Fitting a minibinder to a strand edge on an actinomycete secreted protein

A protein surface that combines an exposed β-strand with bulky, greasy side chains poses a double problem. A binder has to satisfy the strand's backbone hydrogen bonds while also covering the nonpolar groups beside it. The site studied here, on a secreted protein from Actinomycetes, was of this kind.

Target sequence: MRKVTRLRRLGLVSAAVALGLATTPVAAYADGYDTPRSATVDGAGSTYAAGKAAAEQRARAAVLAVGHDCTPGQYDTFLTYMSPGGGTWVFRSTHQAMCVD

Starting binder, 89 residues: QINVKSPSDRIILERIEKIDKDLEIEKFVVDQAGDKLVYNIQVRVKKKTQKEIENLVFKFINIVLKEAKKNGEKVEVLIKIDVDDDDDQ

The two are predicted to dock like this:
């Protein structure tokens, strides 16, 4: 059985914007989609689906605030909190995309 | 990936596995973050409505909180549910 290193702390990372890595990632679309960008952002909603969508939409917006022309990318989204009555669903979403810069 | 460190972790895992015959555990990892335990629970399920998904999440959280209360532990629960709508069988 193989255990990976400790799971990173979640729930504390509410909004983060990572500028592109120094490495030269492969562009997926037209020329210039060379800059990897990511963001980790929390989002909330009154249902499971609404909270998930809110977190993903806010993560996309954070990536686009720096490199506004980006591939569709990917999302890794987790529920981090649910109120006892189920009225509030909080998710953390990390979005990664390749952008023009 | 499954990381069961304590008898309580095993109890939690076993109860989660019994919720639904078609539920598959993709990740059950317990990590220490300061003074609390972080349960990272990722499962794959067959088609479910949003209400069914919400009920499943309530069950996961309640199972963890019940055991945490017995042990006087502070906990966080992180949940990812992958819905499998592929009929590859």
């Amino acid at each position: 059985m193989r255990k990976v290193t400790r799971l990173r702390r979640l729930g504390l990372v509410s909004a983060a914007v990572a500028l592109g890595l120094a490495t030269t990632p492969v562009a997926a679309y037209a020329d210039g989609y060379d800059t990897p960008r990511s963001a980790t952002v929390d989002g909330a909603g009154s249902t499971y689906a609404a909270g998930k969508a809110a977190a993903e939409q806010r993560a996309r917006a954070a990536v686009l605030a720096v490199g506004h022309d980006c591939t569709p990318g990917q999302y890794d989204t987790f529920l981090t909190y649910m109120s006892p009555g189920g009225g509030t669903w909080v998710f953390r979403s990390t979005h990664q995309a390749m952008c023009v810069d | 990936q499954i990381n069961v460190k304590s008898p309580s972790d095993r109890i939690i895992l076993e109860r989660i596995e019994k919720i639904d015959k078609d539920l598959e555990i993709e990740k059950f990892v317990v990590d220490q973050a300061g003074d609390k335990l972080v349960y990272n629970i990722q499962v794959r399920v067959k088609k479910k409505t949003q209400k069914e998904i919400e009920n499943l999440v309530f069950k996961f959280i309640n199972i963890v909180l019940k055991e945490a209360k017995k042990n006087g532990e502070k906990v966080e629960v992180l949940i990812k549910i992958d819905v499998d709508d592929d009929d590859d069988q």

All structures and binding effects described here are model predictions, and none is an experimental finding.

In the starting complex, binder strand 3 ran along target residues D76 to T80, with a backbone hydrogen bond between binder I79 and target L79. Binder helix 2 covered target Y48, A49, M82 and W89. Each step mutated the parent, meaning the best design up to that point.

Step 1. The binder bearing I53M was predicted to underperform the parent. Binder I53, in helix 2, rested against target Y48. Methionine still reached that ring, but the binder sat differently on the target. A rigid, branched side chain may have seated the helix better than a flexible one.

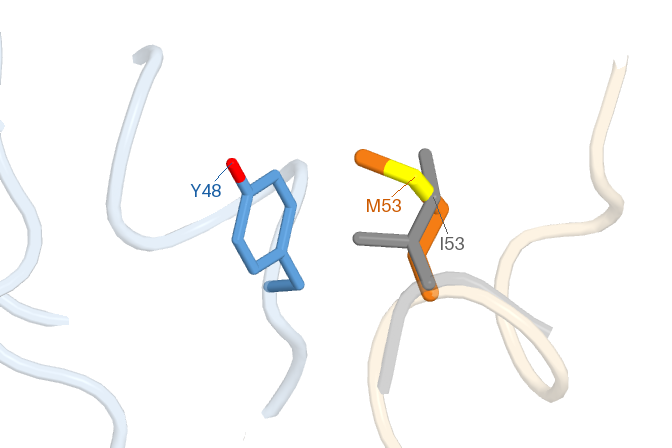
I53M near target Y48, with the old side chain gray, the new one orange and target residues blue. Only one of the repeated predictions is pictured each time, with dashes for its possible hydrogen bonds; the discussion ignores those that don't recur across predictions.

Step 2. With V77I in place, predicted binding was about the same as the parent's. Valine and isoleucine at this strand 3 position both only grazed target L79 and T80. The pose moved, but the extra carbon found no firmer contact, and the parent was kept.

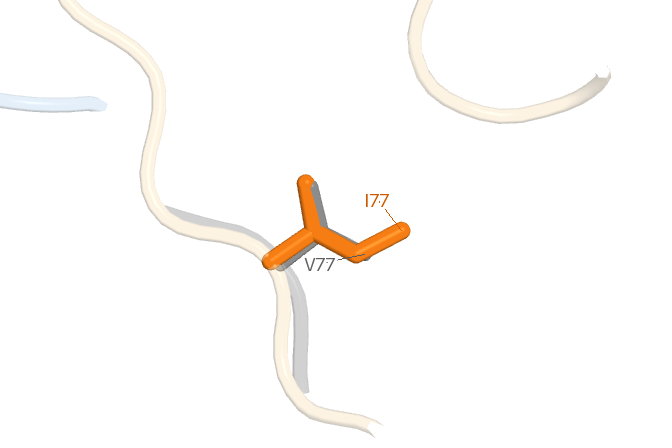
V77I, with no target residue close enough to be drawn.

Step 3. According to the prediction, the Q1L+K36G+L78P variant bound worse than the parent. Binder positions 1 and 36 made no lasting target contact before or after. In strand 3, binder L78 had leaned on target T80, whereas proline met target F78. Proline lacks a backbone NH and glycine is very flexible, so either could have weakened the binder's sheet.

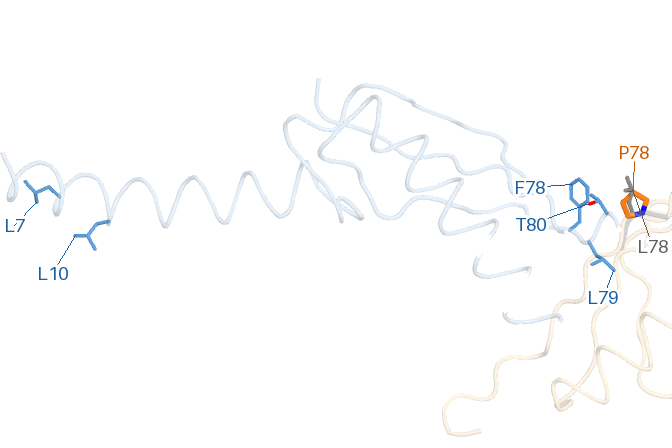
L78P with target F78, L79 and T80.

Step 4. E54D was modeled next, and it appeared to impair binding severely. Binder E54, in helix 2, hydrogen-bonded to the backbone of target Y48 and lay against Y48 and W89. With aspartate, the binder could not be placed reliably. Since the charge was unchanged, the likely problem was reach: a side chain one methylene shorter may miss the backbone and cover less of the rings.

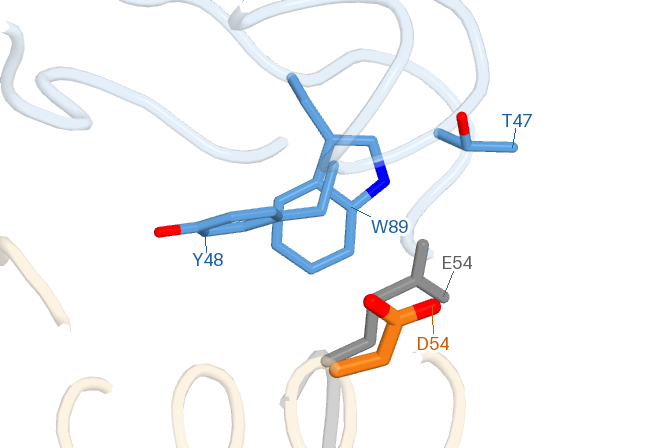
E54D laid onto the parent's pose, with target T47, Y48 and W89.

Step 5. For predicted binding, R15K was roughly neutral. Neither arginine nor lysine at this helix 1 position held a contact with the target, and the positive charge was conserved. The pose changed without a clear gain, so the parent stayed.

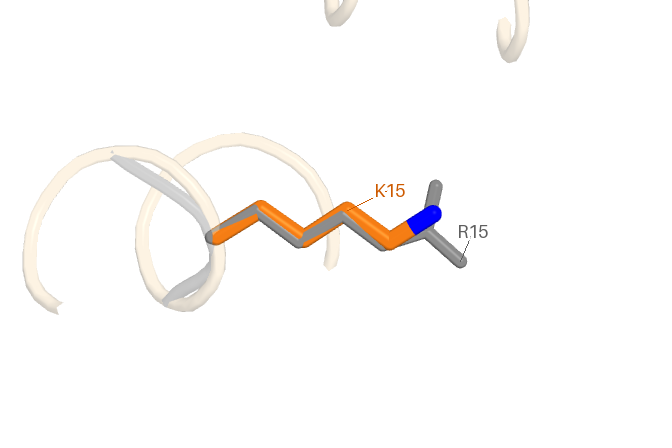
R15K, with the parent laid onto the variant's pose and no target residue near enough to draw.

Step 6. The binder bearing Q1V+I53P+L78E fell far below the parent in the prediction. No dependable complex emerged. Binder Q1 had been off the interface, but I53 had touched target Y48 and L78 target T80. Proline could have distorted helix 2, and glutamate put a charge where a nonpolar contact had been. Their effects could not be separated.

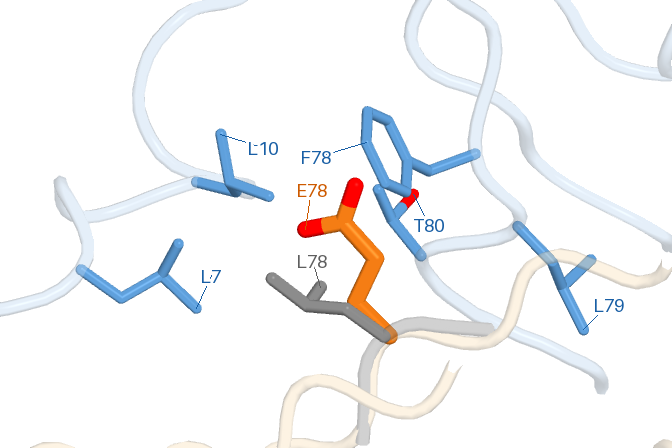
L78E laid onto the parent's pose, with target F78, L79 and T80.

Step 7. With I53L+F58Y in place, the binder was expected to bind far worse, and its position became uncertain. Binder F58, in helix 2, had nestled among target M82, G86 and W89, where an added hydroxyl might be hard to accommodate. Leucine also changed the branching next to target Y48, so either of these conservative-looking mutations could have been responsible.

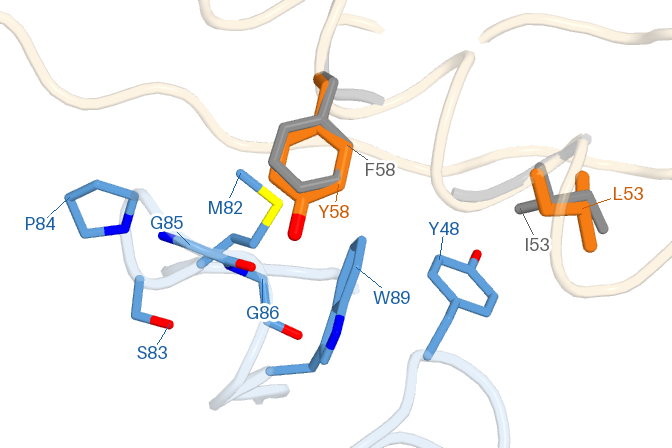
I53L+F58Y laid onto the parent's pose, with target Y48, M82, G86 and W89.

Step 8. According to the prediction, the I19V+Q50D variant bound better than the parent, and it became the new parent. Binder position 19, in helix 1, stayed clear of the target. In helix 2, Q50 had packed against target A49, which aspartate only brushed. The contacts therefore did not explain the gain. An effect on the binder's own fold was possible, but neither mutation was tested alone.

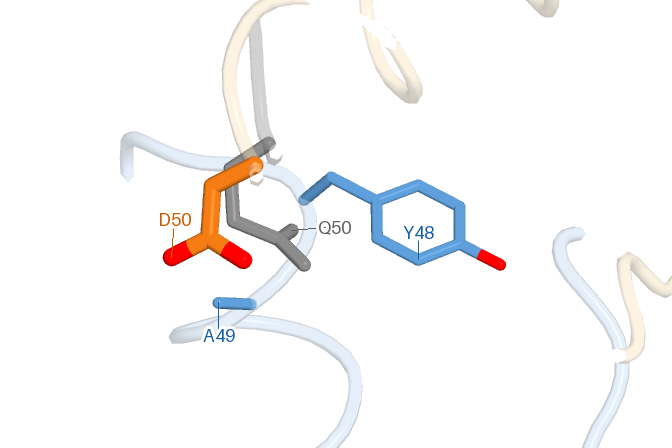
Q50D with target Y48 and A49.

Step 9. The modeled F58Y+V77Q+K80E combination appeared to damage binding badly, leaving no trustworthy pose. Binder K80, in strand 3, had formed a salt bridge with target D76 and lain across target F78. Glutamate would be expected to repel that aspartate. However, the variant also repeated the tyrosine of step 7 and made peripheral binder position 77 polar, so charge reversal was only one candidate cause.

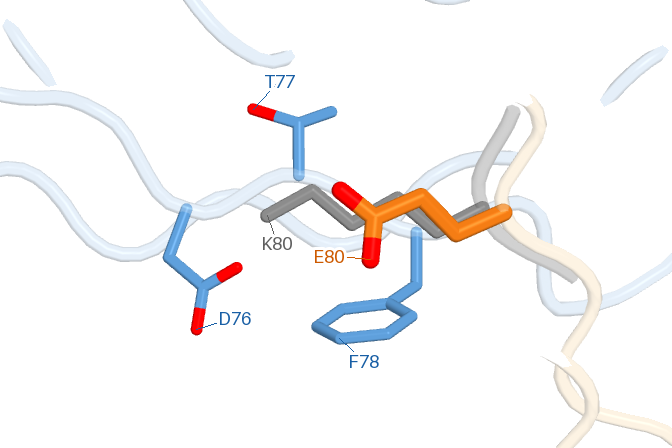
K80E laid onto the parent's pose, with target D76, T77 and F78.

Step 10. As far as predicted binding went, Q42M+E54V was strongly detrimental. The model found no convincing placement. Binder Q42, in strand 2, had no regular target contact in this parent. That made position 54 the likelier cause, since valine's side chain cannot hydrogen-bond to the backbone of target Y48.

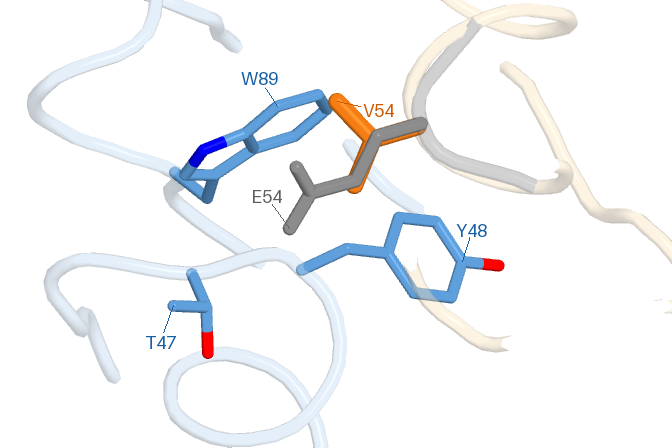
E54V laid onto the parent's pose, with target T47, Y48 and W89.

Step 11. The binder bearing E54Q+F58L+I79V was predicted to underperform the parent by a wide margin, with no reliable docking. Glutamine kept the length of binder E54 but removed its charge, leucine replaced the ring beside target M82 and W89, and valine shortened the side chain against target L79. With three contact positions altered, this step could not show whether glutamine alone would be tolerated.

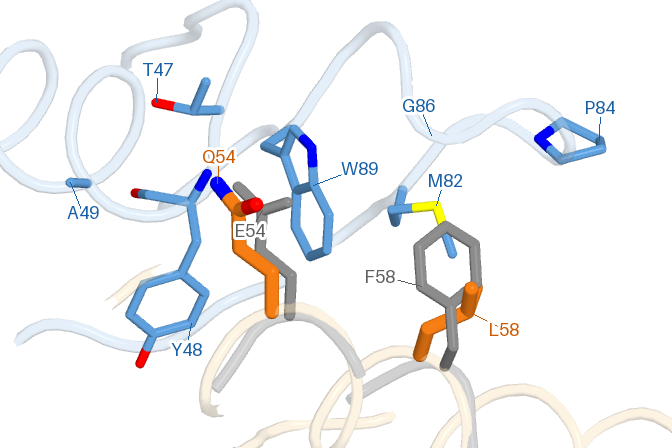
E54Q+F58L with target Y48, M82, G86 and W89.

Step 12. With F58Q+K80I+I81M in place, computed binding was far poorer and the binding mode was unresolved. Glutamine brought a polar amide to the greasy patch at target M82 and W89, while isoleucine could not pair with target D76. Binder I81, in strand 3, had only skimmed target Y48, so the first two mutations were the more obvious suspects.

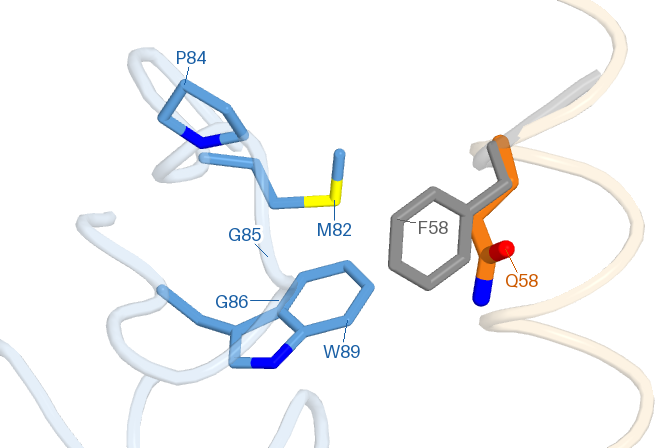
F58Q laid onto the parent's pose, with target M82, P84, G86 and W89.

Step 13. According to the prediction, the E54I variant bound far worse than the parent. Again no credible complex formed. Isoleucine offered nonpolar surface for target Y48 and W89, but no hydrogen-bond acceptor. Together with E54D, this single mutation suggested that the position needed both length and a polar tip.

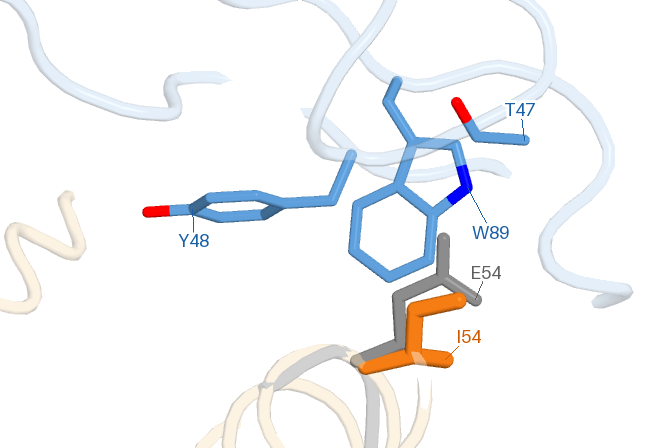
E54I laid onto the parent's pose, with target T47, Y48 and W89.

Step 14. V57A+I79Q+D88N was modeled and appeared to enhance binding, so all three mutations were carried forward. In helix 2, binder V57 had contacted target Y48 and W89, whereas alanine contacted M82 and W89. Binder Q79 kept both the packing and the backbone hydrogen bond with target L79, a bond that needs no particular side chain. Binder loop position 88 remained off the interface, and binder Q42 gained contact with target F78. A smaller residue at 57 may have let the surfaces settle together, although no mutation was isolated.

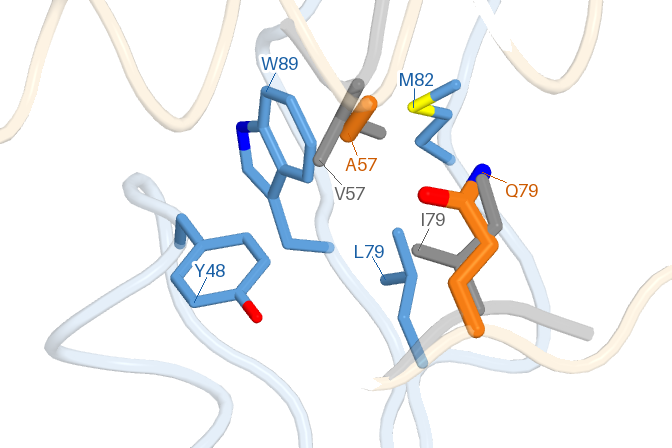
V57A+I79Q with target Y48, L79, M82 and W89.

Step 15. In terms of predicted binding, F58M was beneficial, and the variant became the parent. Binder F58 had by then touched target M82, P84, G86 and W89, while methionine touched only M82 and W89. Binder A57 traded target M82 for Y48, binder D50 closed onto target A49, and binder L78 lost a contact with target F78. An unbranched, flexible, nonpolar chain may have fitted better than the ring. Tyrosine, leucine and glutamine each lacked at least one of those qualities, but had been tried only in combinations.

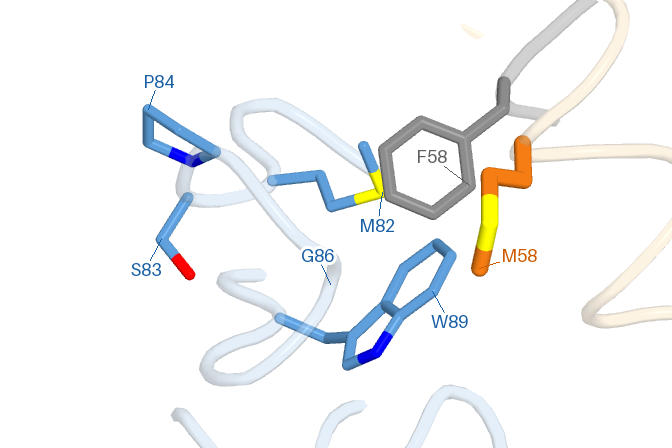
F58M with target M82, P84, G86 and W89.

Step 16. The binder bearing Q42W+I53Y+L78F was predicted to perform far worse than the parent. Tryptophan lost the contact that binder Q42 had made with target F78. Binder Y53 still met target Y48 and binder F78 still met target T80, but the binder was repositioned. Three added aromatic rings may have been too bulky for the earlier fit.

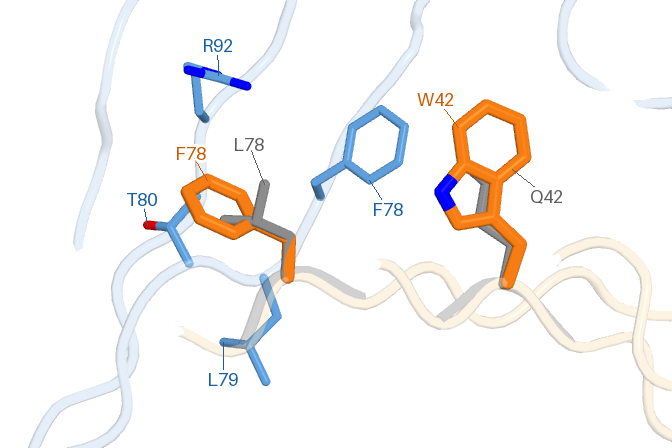
Q42W+L78F, with the parent laid onto the variant's pose, beside target F78, L79, T80 and R92.

Step 17. With A57Y in place, the binder was expected to bind worse. Tyrosine kept alanine's contacts with target Y48 and W89 and added target L79, while binder D50 slipped from target A49 to Y48. The large ring plausibly nudged helix 2 out of its best position, so reaching more of the target brought no benefit.

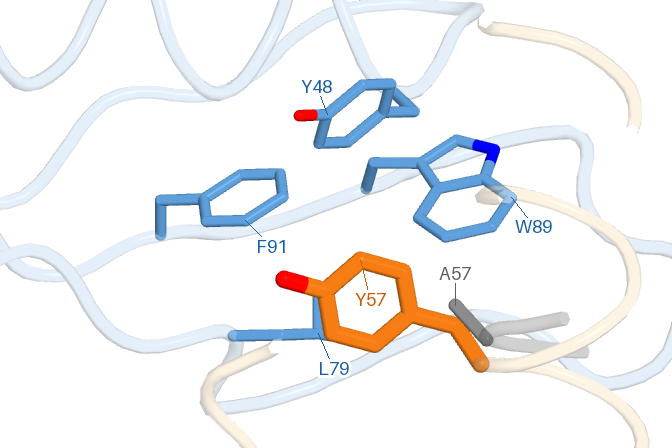
A57Y with target Y48, L79, W89 and F91.

Step 18. According to the prediction, the D50L+E54T+K80H variant bound far worse, and it had no well-defined pose. Threonine was probably too short to replace binder E54 at the backbone of target Y48. Histidine, mostly uncharged at neutral pH, would be a poor partner for target D76. Leucine also removed the charge beside target A49, and the individual costs remained unknown.

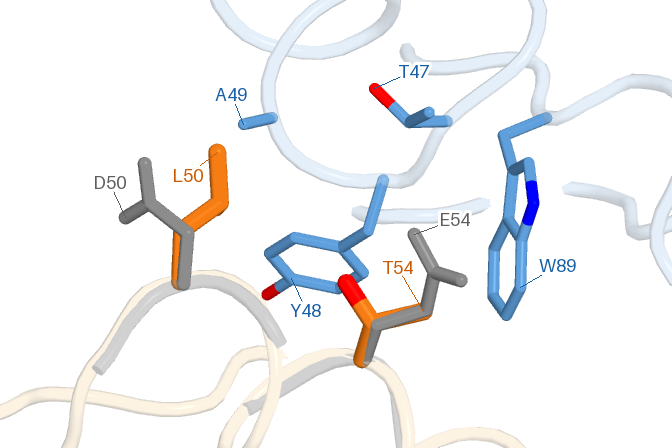
D50L+E54T laid onto the parent's pose, with target T47, Y48, A49 and W89.

Step 19. V77I, modeled on the current parent, appeared to leave binding essentially unaffected and was not adopted. As in step 2, both side chains made only glancing contact with target L79 and T80, consistent with a position at the rim of the interface.

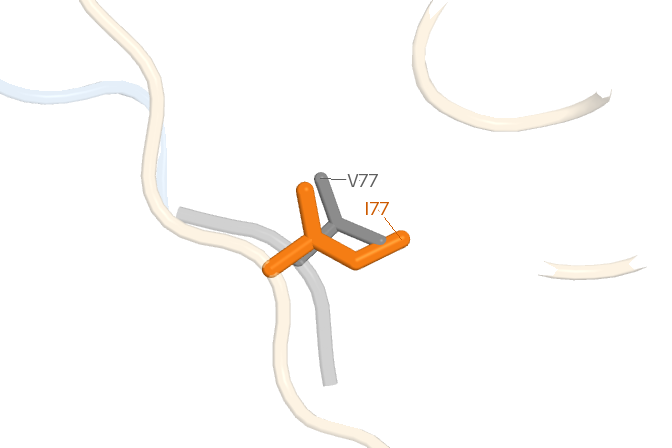
V77I, with no target residue within drawing distance.

The best design was the one from step 15, carrying I19V+Q50D+V57A+F58M+I79Q+D88N. It was predicted to bind far better than the starting binder, and its interface was modeled with confidence.

Final binder: QINVKSPSDRIILERIEKVDKDLEIEKFVVDQAGDKLVYNIQVRVKKKTDKEIENLAMKFINIVLKEAKKNGEKVEVLQKIDVDDDDNQ

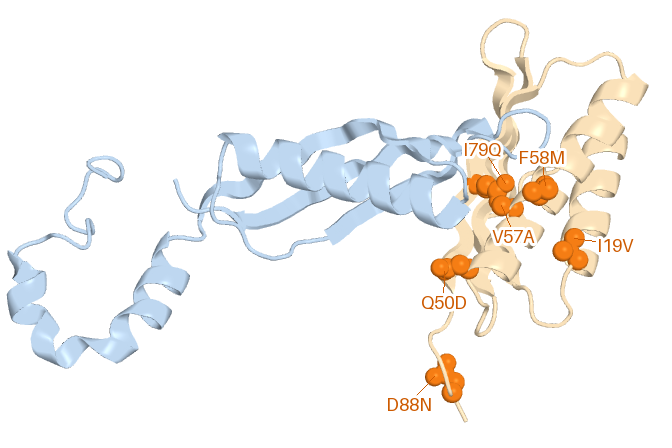
The final complex, with the target pale blue, the binder pale orange and side chains that differ from the start as orange spheres.

For this target, the predictions favored a helix over Y48, M82 and W89, next to a strand paired with its L79. The clearest requirement was glutamate at binder position 54, reaching the backbone of target Y48. Around it, the preferred binder residues were isoleucine at 53, a small side chain at 57 and methionine at 58. Aspartate at 50 belonged to an improved pair, and binder I61 covered target M82 but was never varied.

Along the binder's sheet, the favored design kept leucine at 78 against target T80, glutamine at 42 against target F78, and lysine at 80 opposite target D76. Binder position 79 held its backbone hydrogen bond with either isoleucine or glutamine. The predictions argued against shortening binder E54 or making it nonpolar, and against a large ring at 57. On evidence from combined mutations only, they also disfavored proline in the contacting helix or strand, added aromatic bulk at 42, 53 and 78, and loss of the positive charge at 80.